User: The target is TsaB, the dimerization subunit of a tRNA threonylcarbamoyltransferase complex from Desulfuromonadales: MSELILTVDTSTPAGSVALSRGEELLGEVLLHLRGTHTDRILGSMNWMLAEAGFKPSDMDAFGVVVGPGSFTGLRVGVGTVKGLAYACGVPVVGVSSLETLATQCPASAYPVCALIDARKKEVYASVFDCKAGEPASVIPEQVLSPDALLDHLHDDHLFIGSGALLYRDLIRQRMGERCHFVSWSLNLPRASHAAMLVLSRLRDGQGKTAREIMPRYIRASEAEYMLAAKGSSCSG

The starting design is this nanobody: EVQLVESGGGQVETGGSLRLSCQASGSTSRIKYTAWFRQRPGKEREFVATINAKGSIITYGSSVKGRFTISRDNAKSTVYLQMNSLKPEDTAVYYCYAAAPGSESWGQGTQVTVSS

A model of the two together, with the target as the first chain:
Amino acid sequence: MSELILTVDTSTPAGSVALSRGEELLGEVLLHLRGTHTDRILGSMNWMLAEAGFKPSDMDAFGVVVGPGSFTGLRVGVGTVKGLAYACGVPVVGVSSLETLATQCPASAYPVCALIDARKKEVYASVFDCKAGEPASVIPEQVLSPDALLDHLHDDHLFIGSGALLYRDLIRQRMGERCHFVSWSLNLPRASHAAMLVLSRLRDGQGKTAREIMPRYIRASEAEYMLAAKGSSCSG
Amino acid sequence: EVQLVESGGGQVETGGSLRLSCQASGSTSRIKYTAWFRQRPGKEREFVATINAKGSIITYGSSVKGRFTISRDNAKSTVYLQMNSLKPEDTAVYYCYAAAPGSESWGQGTQVTVSS
Repeated sequence: MSELILTVDTSTPAGSVALSRGEELLGEVLLHLRGTHTDRILGSMNWMLAEAGFKPSDMDAFGVVVGPGSFTGLRVGVGTVKGLAYACGVPVVGVSSLETLATQCPASAYPVCALIDARKKEVYASVFDCKAGEPASVIPEQVLSPDALLDHLHDDHLFIGSGALLYRDLIRQRMGERCHFVSWSLNLPRASHAAMLVLSRLRDGQGKTAREIMPRYIRASEAEYMLAAKGSSCSG
Repeated sequence: EVQLVESGGGQVETGGSLRLSCQASGSTSRIKYTAWFRQRPGKEREFVATINAKGSIITYGSSVKGRFTISRDNAKSTVYLQMNSLKPEDTAVYYCYAAAPGSESWGQGTQVTVSS
């Protein structure tokens, strides 16, 4: 099968889009620039599709990183993909930002601790076993202080994500020789790696309708806001 | 607009088979994919199977893979769900869903009951 899929990640200040055909990456644009994702994501998408000779209506599905991550960023990416999938009449697959980061560490000998700056001296974090090549969750996704996260980490761990950069000194202080870090260029979630998860999930029947796809918020205040908005948008 | 009518539901014994049909009418040439969903008692609606308009992309939920087969007959604008080796946990209302550019449609559902 040669599924044509466009995948979008706006879960962090780094925005990216990837175009894939089956297991072939046709293109990726990643920009980590000041400002909002709105104009950049559409522009990058349009340019990449034009260069590849495709229209959005040629997609068999869309992929989107649904979080955890920036509240404003997630609304842009999920909203854009929701609108495109509806307009094109195709399914959407949502994937985790933290799992995406873990796919960037294939076959790691150490558990992979993926962490994204959640502001307020907290991180969105999860730990994955990547020895078999595919990430398998060991510690579920949660929001917590870096110190609380590190209290759970007794063995050597490989750290990836914006939280790994931001809290590098704290991690080194707390873990000593047990902490390992990815190369600096790998700390940004990439839509091309999200696309790997999207393809697998689509083939496993985890596609959603355009109306079903929603950001996944794990901080309590974000969850409460989404419940209120969802209730007010309920149609009869 | 697209209208969807399911048929073929009913009661069947464990291990038995049923074939559901979803006949589409209206703007059927615009349909990009068709799916079956089900809602088991006390559970949320869940995905069962999809088939795109070309028939080139077919997917199944993990609980039905190997037992259910989705297929299409474009001449009749009909999508089928062949359900084999049925189990009591397959008891649900089954819904047909179709997506087209700028629209989506649901059938009203057909009951499938699998007795012990």

How does it sit?

Model: Its CDR1 and CDR3 loops cover target residues Tyr86 to Pro91, with CDR3 also reaching Thr209 and Arg211. CDR2 meets the target's N-terminus, Asp60 and Arg203. Numbering runs sequentially along each chain, without an antibody scheme. All structures and outcomes here come from comparing computed predictions, and none is measured.

User: What does histidine in place of the binder's Ala99 do?

Model: Ala99, in CDR3, rests against target Gly89. Predicted binding is much weaker with histidine. No reliable pose emerges, perhaps because the ring lacks room.

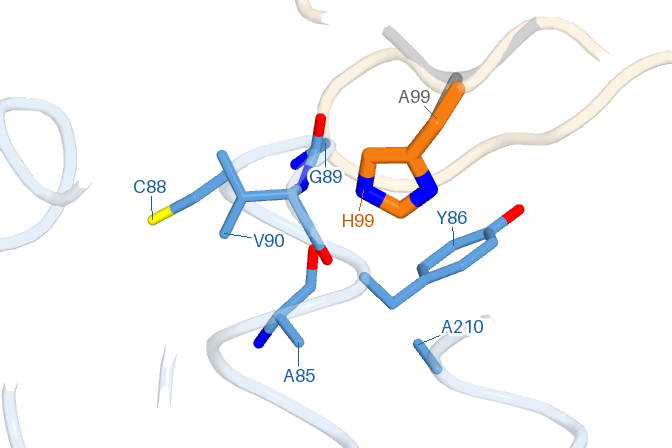
Histidine (orange) in place of Ala99 (gray), overlaid on the parent pose, with target residues including Tyr86 and Gly89 in blue. These views use one predicted model apiece and draw its polar contacts as dashes; only those that persist from model to model count as bonds in the text.

User: And methionine in place of Ala99?

Model: Facing the same Gly89, this swap is expected to give a weaker binder, though the drop is smaller. Its placement is uncertain; a flexible chain may be easier to accommodate than a ring, yet still too large.

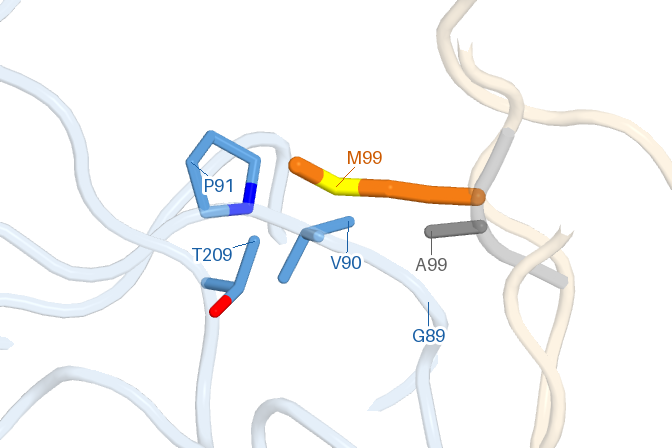
Methionine in place of Ala99, near target Gly89 to Pro91.

User: What about leucine in place of Tyr33, alanine in place of Thr59 and phenylalanine in place of Ala99?

Model: Tyr33 in CDR1 covers target Gly89, Val90 and Pro91, Thr59 in CDR2 meets target Arg203, and Ala99 touches Gly89. Predicted binding is far weaker, with no dependable pose. Crowding at 99 is plausible, but the swaps cannot be separated.

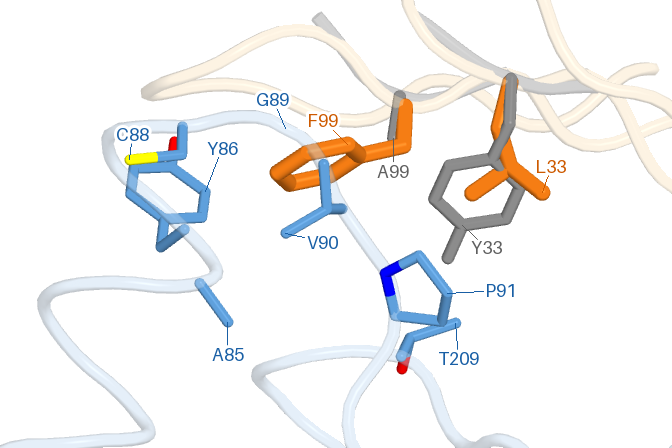
Leucine and phenylalanine in place of Tyr33 and Ala99, overlaid near target Gly89 to Pro91.

User: Tryptophan in place of Tyr33, valine in place of Pro101 and glutamate in place of Ser103?

Model: Tyr33 lies on the target's Gly89 loop. In CDR3, Pro101 skims target Tyr86 to Gly89, and Ser103 grazes Tyr86. This is expected to be a much weaker binder. Without a settled pose, the cause stays open.

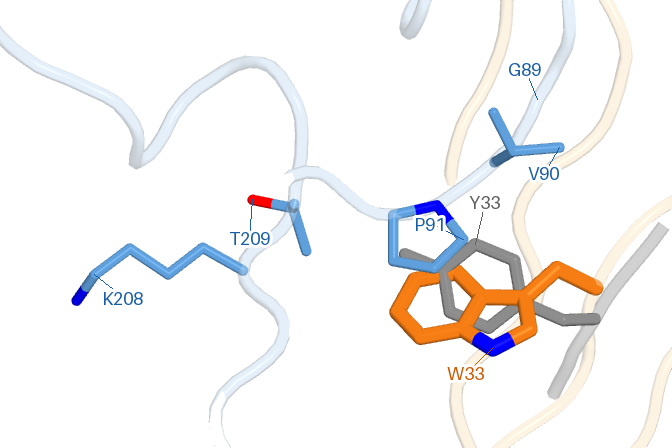
Tryptophan in place of Tyr33, near target Val90 and Pro91.

User: Suppose tryptophan in place of Tyr33 comes with threonine in place of both Ile58 and Tyr97?

Model: Besides Tyr33's loop contact, this step involves CDR2's Ile58, which brushes target Met1, and CDR3's Tyr97, which leans on target Thr209. Predicted binding is again far weaker. The pose is unresolved, though altering both aromatics may spoil their fit.

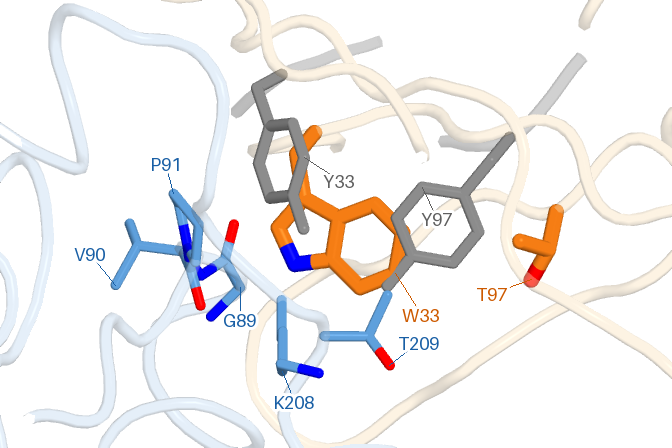
Tryptophan and threonine in place of Tyr33 and Tyr97, near target Pro91 and Thr209.

User: How about arginine in place of Glu104?

Model: Glu104, in CDR3, forms a salt bridge with target Arg211. The swap makes predicted binding much weaker. No trustworthy pose results, probably because attraction becomes repulsion between positive charges.

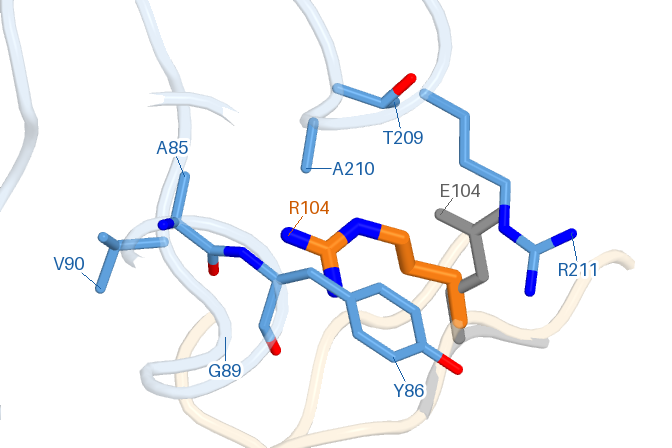
Arginine in place of Glu104, overlaid near target Arg211.

User: Glutamine in place of Lys32, tryptophan in place of Tyr33 and leucine in place of Ser103?

Model: Lys32, in CDR1, hydrogen-bonds to the target backbone at Ser57 and Cys88 and, like Tyr33, touches Gly89. Ser103 grazes target Tyr86. A much weaker binder is expected, its placement unclear. Every variant with this tryptophan fares poorly, but none isolates it.

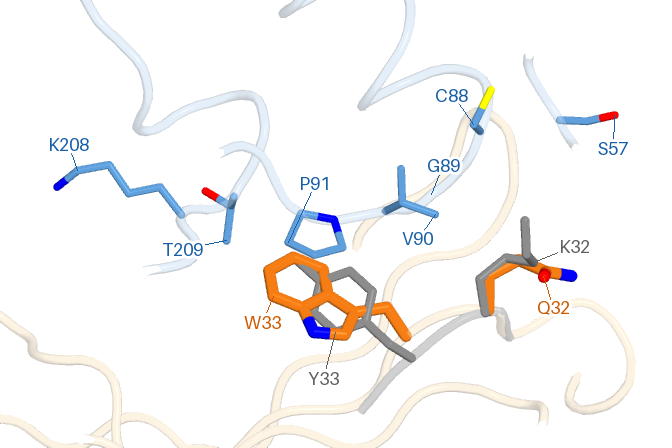
Glutamine and tryptophan in place of Lys32 and Tyr33, near target Ser57, Cys88 and Pro91.

User: Leucine in place of Ala99, with aspartate in place of both Ser103 and Glu104?

Model: The originals meet target Gly89, Tyr86 (faintly) and Arg211, respectively. Predicted binding is far weaker, with no reliable pose. Leucine may crowd the loop, or the shorter acid at 104 may miss Arg211.

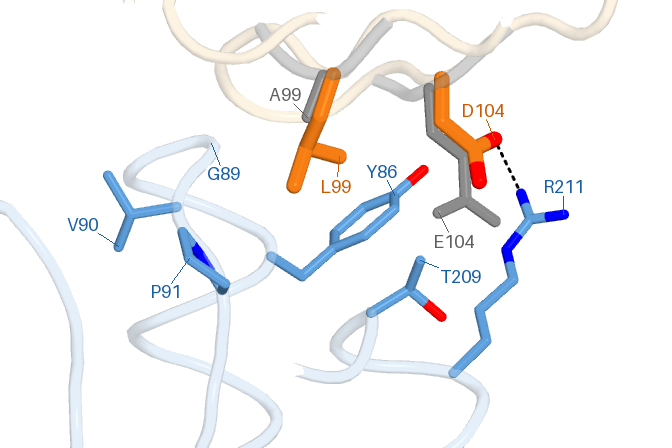
Leucine and aspartate in place of Ala99 and Glu104, near target Gly89 and Arg211.

User: What happens with aspartate in place of Ile57?

Model: Ile57, in CDR2, nestles against target Met1, Glu3 and Asp60. The variant is expected to be a much weaker binder. Its pose is uncertain, but an acid beside other acids likely trades packing for repulsion.

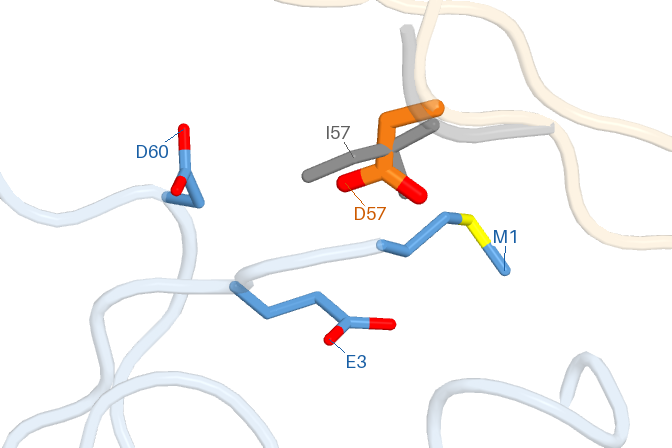
Aspartate in place of Ile57, overlaid near target Met1, Glu3 and Asp60.

User: Asparagine in place of Ser56, serine in place of Ile58 and arginine in place of Pro101?

Model: Ser56 and Ile58, in CDR2, brush target Met1, while Pro101 skims target Tyr86 to Gly89. Predicted binding is far weaker, and there is no firm pose to show why.

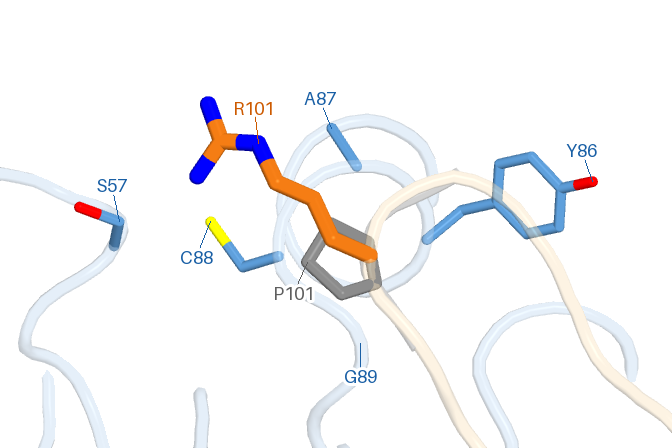
Arginine in place of Pro101, overlaid near target Tyr86 to Gly89.

User: Arginine in place of Lys32, asparagine in place of Ser56 and alanine in place of Ser103?

Model: Lys32 bonds to the backbone of target Ser57 and Cys88, while the serines scarcely reach target Met1 and Tyr86. This is expected to be a much stronger binder, and it becomes the parent sequence.

Arg32 keeps lysine's contacts, adding a hydrogen bond to target Met59's backbone and packing against Val90. Asn56 rests on target Met1 and hydrogen-bonds to Asp60, which also gains a salt bridge from the binder's Lys54. Ala103 still only grazes Tyr86. Arginine's broad hydrogen-bonding tip and asparagine's amide plausibly extend the polar network, though no single swap can take the credit.

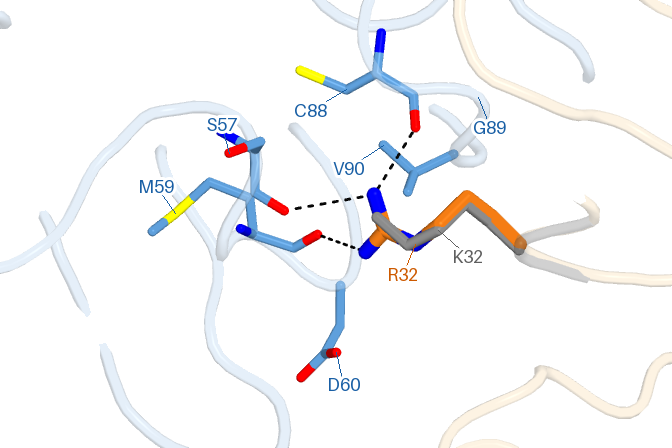
Arginine in place of Lys32, near target Ser57, Met59 and Cys88.

User: And valine in place of Thr28?

Model: Thr28, in CDR1, has no lasting contact with the target. Predicted binding is stronger, so valine joins the parent sequence. It makes no steady contact either, leaving the gain unexplained.

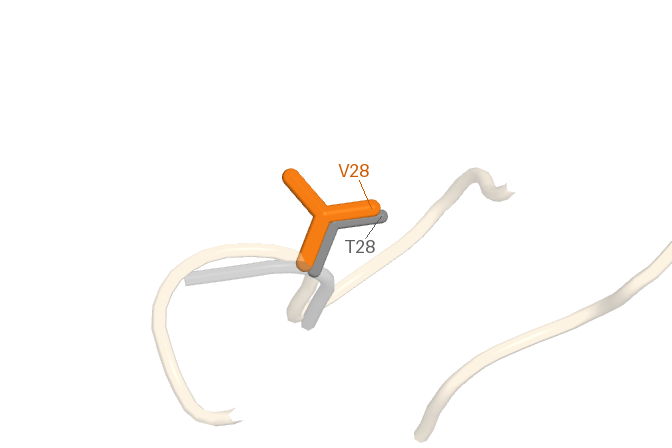
Valine in place of Thr28, with no target residue close enough to draw.

User: Glycine in place of Pro101?

Model: Pro101 only skims target Tyr86 to Gly89. A far weaker binder is expected, with no settled pose. Proline's rigid ring may hold CDR3 in shape, which flexible glycine would not.

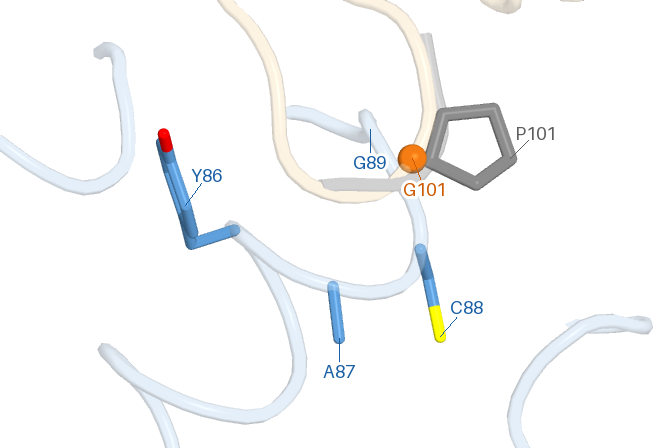
Glycine in place of Pro101, near target Tyr86 to Gly89.

User: What about leucine in place of Pro101?

Model: Starting from the same light contacts, predicted binding is much weaker. Leucine presses on target Cys88, while the binder's Lys54 loses its packing against target Asp60. This too suggests that proline matters for loop shape.

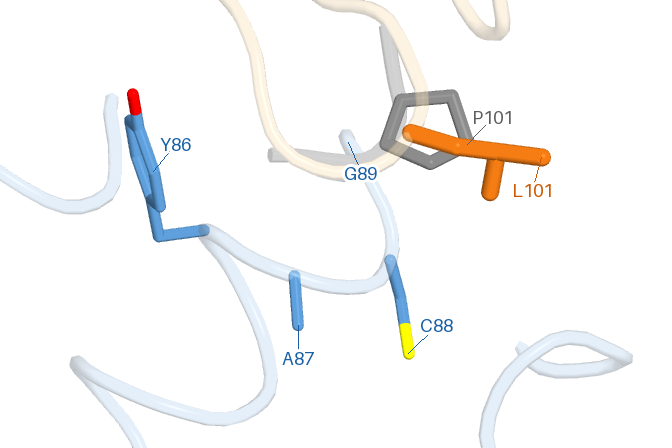
Leucine in place of Pro101, near target Cys88.

User: Asparagine in place of both Tyr33 and Thr59, with leucine in place of Tyr97?

Model: These touch the target's Gly89 loop, Arg203 and Thr209, respectively. Predicted binding is far weaker and the pose unresolved. Losing both aromatic rings may remove important packing.

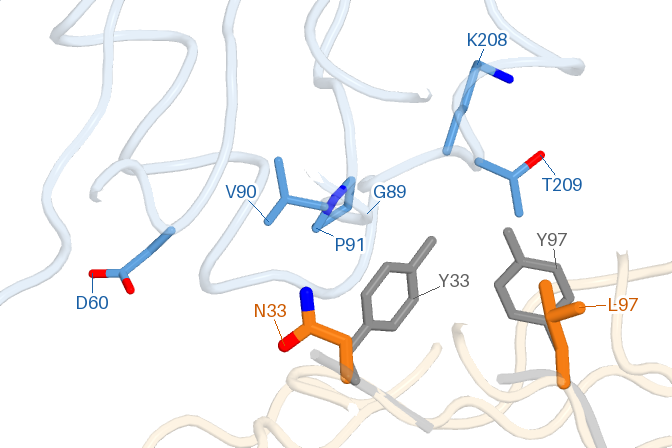
Asparagine and leucine in place of Tyr33 and Tyr97, overlaid near target Pro91 and Thr209.

User: Arginine in place of Tyr33, on its own?

Model: Tyr33 spans target Gly89, Val90 and Pro91. This variant is expected to be a much weaker binder. Arginine retains only Pro91, and the binder's Arg32 loses its contact with Val90. Tyrosine's flat ring probably covers this uncharged patch better.

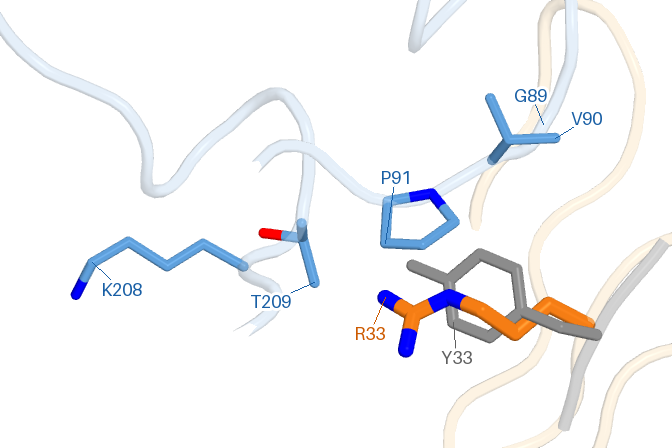
Arginine in place of Tyr33, near target Gly89 to Pro91.

User: And valine in place of Gly102?

Model: Gly102, in CDR3, hydrogen-bonds through its backbone to target Tyr86. Predicted binding is far weaker. Valine keeps that bonding and adds packing against target Tyr86 and Ala87, so contacts do not explain the loss. A branched side chain may strain the turn.

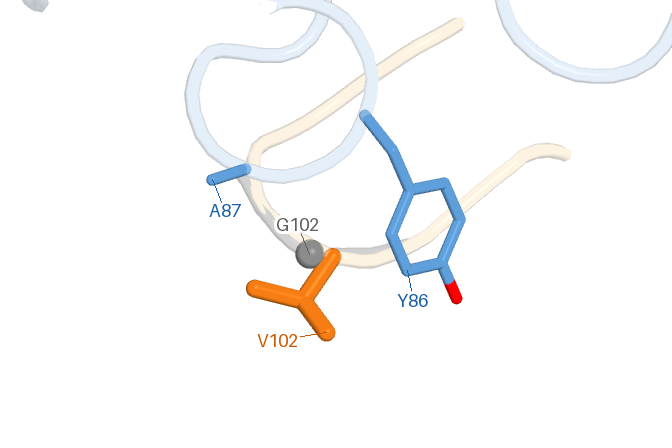
Valine in place of Gly102, near target Tyr86 and Ala87.

User: Which design comes out best?

Model: The one carrying Val28, Arg32, Asn56 and Ala103, expected to be a much stronger binder than the start: EVQLVESGGGQVETGGSLRLSCQASGSVSRIRYTAWFRQRPGKEREFVATINAKGNIITYGSSVKGRFTISRDNAKSTVYLQMNSLKPEDTAVYYCYAAAPGAESWGQGTQVTVSS

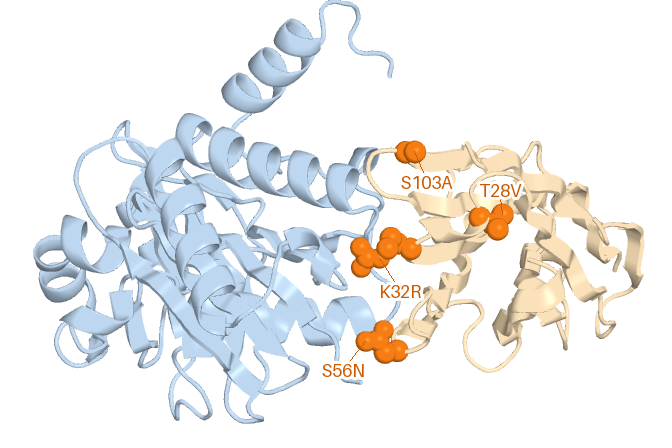
The final complex, with the target pale blue, the binder pale orange and the changed side chains as orange spheres.

User: What does this target want from a binder?

Model: The predictions favor a close fit around the target's Tyr86 to Pro91 stretch: Arg32 donating hydrogen bonds to backbone, Tyr33 supplying a flat ring, Ala99 staying small, and Pro101 and Gly102 probably shaping the turn. Near target Asp60, they favor positive Lys54, polar Asn56 and nonpolar Ile57, although Arg32 and Asn56 are supported only as a set with Ala103. Val28 is favored for unclear reasons.

On the neighboring patch, binder Glu104 pairs with target Arg211, and binder Tyr97 and Thr59 meet Thr209 and Arg203. Framework residues Phe37, Phe47 and Lys65, never varied, contact target Thr209, Gly205 and Asp204.

The predictions disfavor bulk at binder positions 99 and 102, replacing Pro101 or Tyr33, an acid at 57 and a positive charge at 104.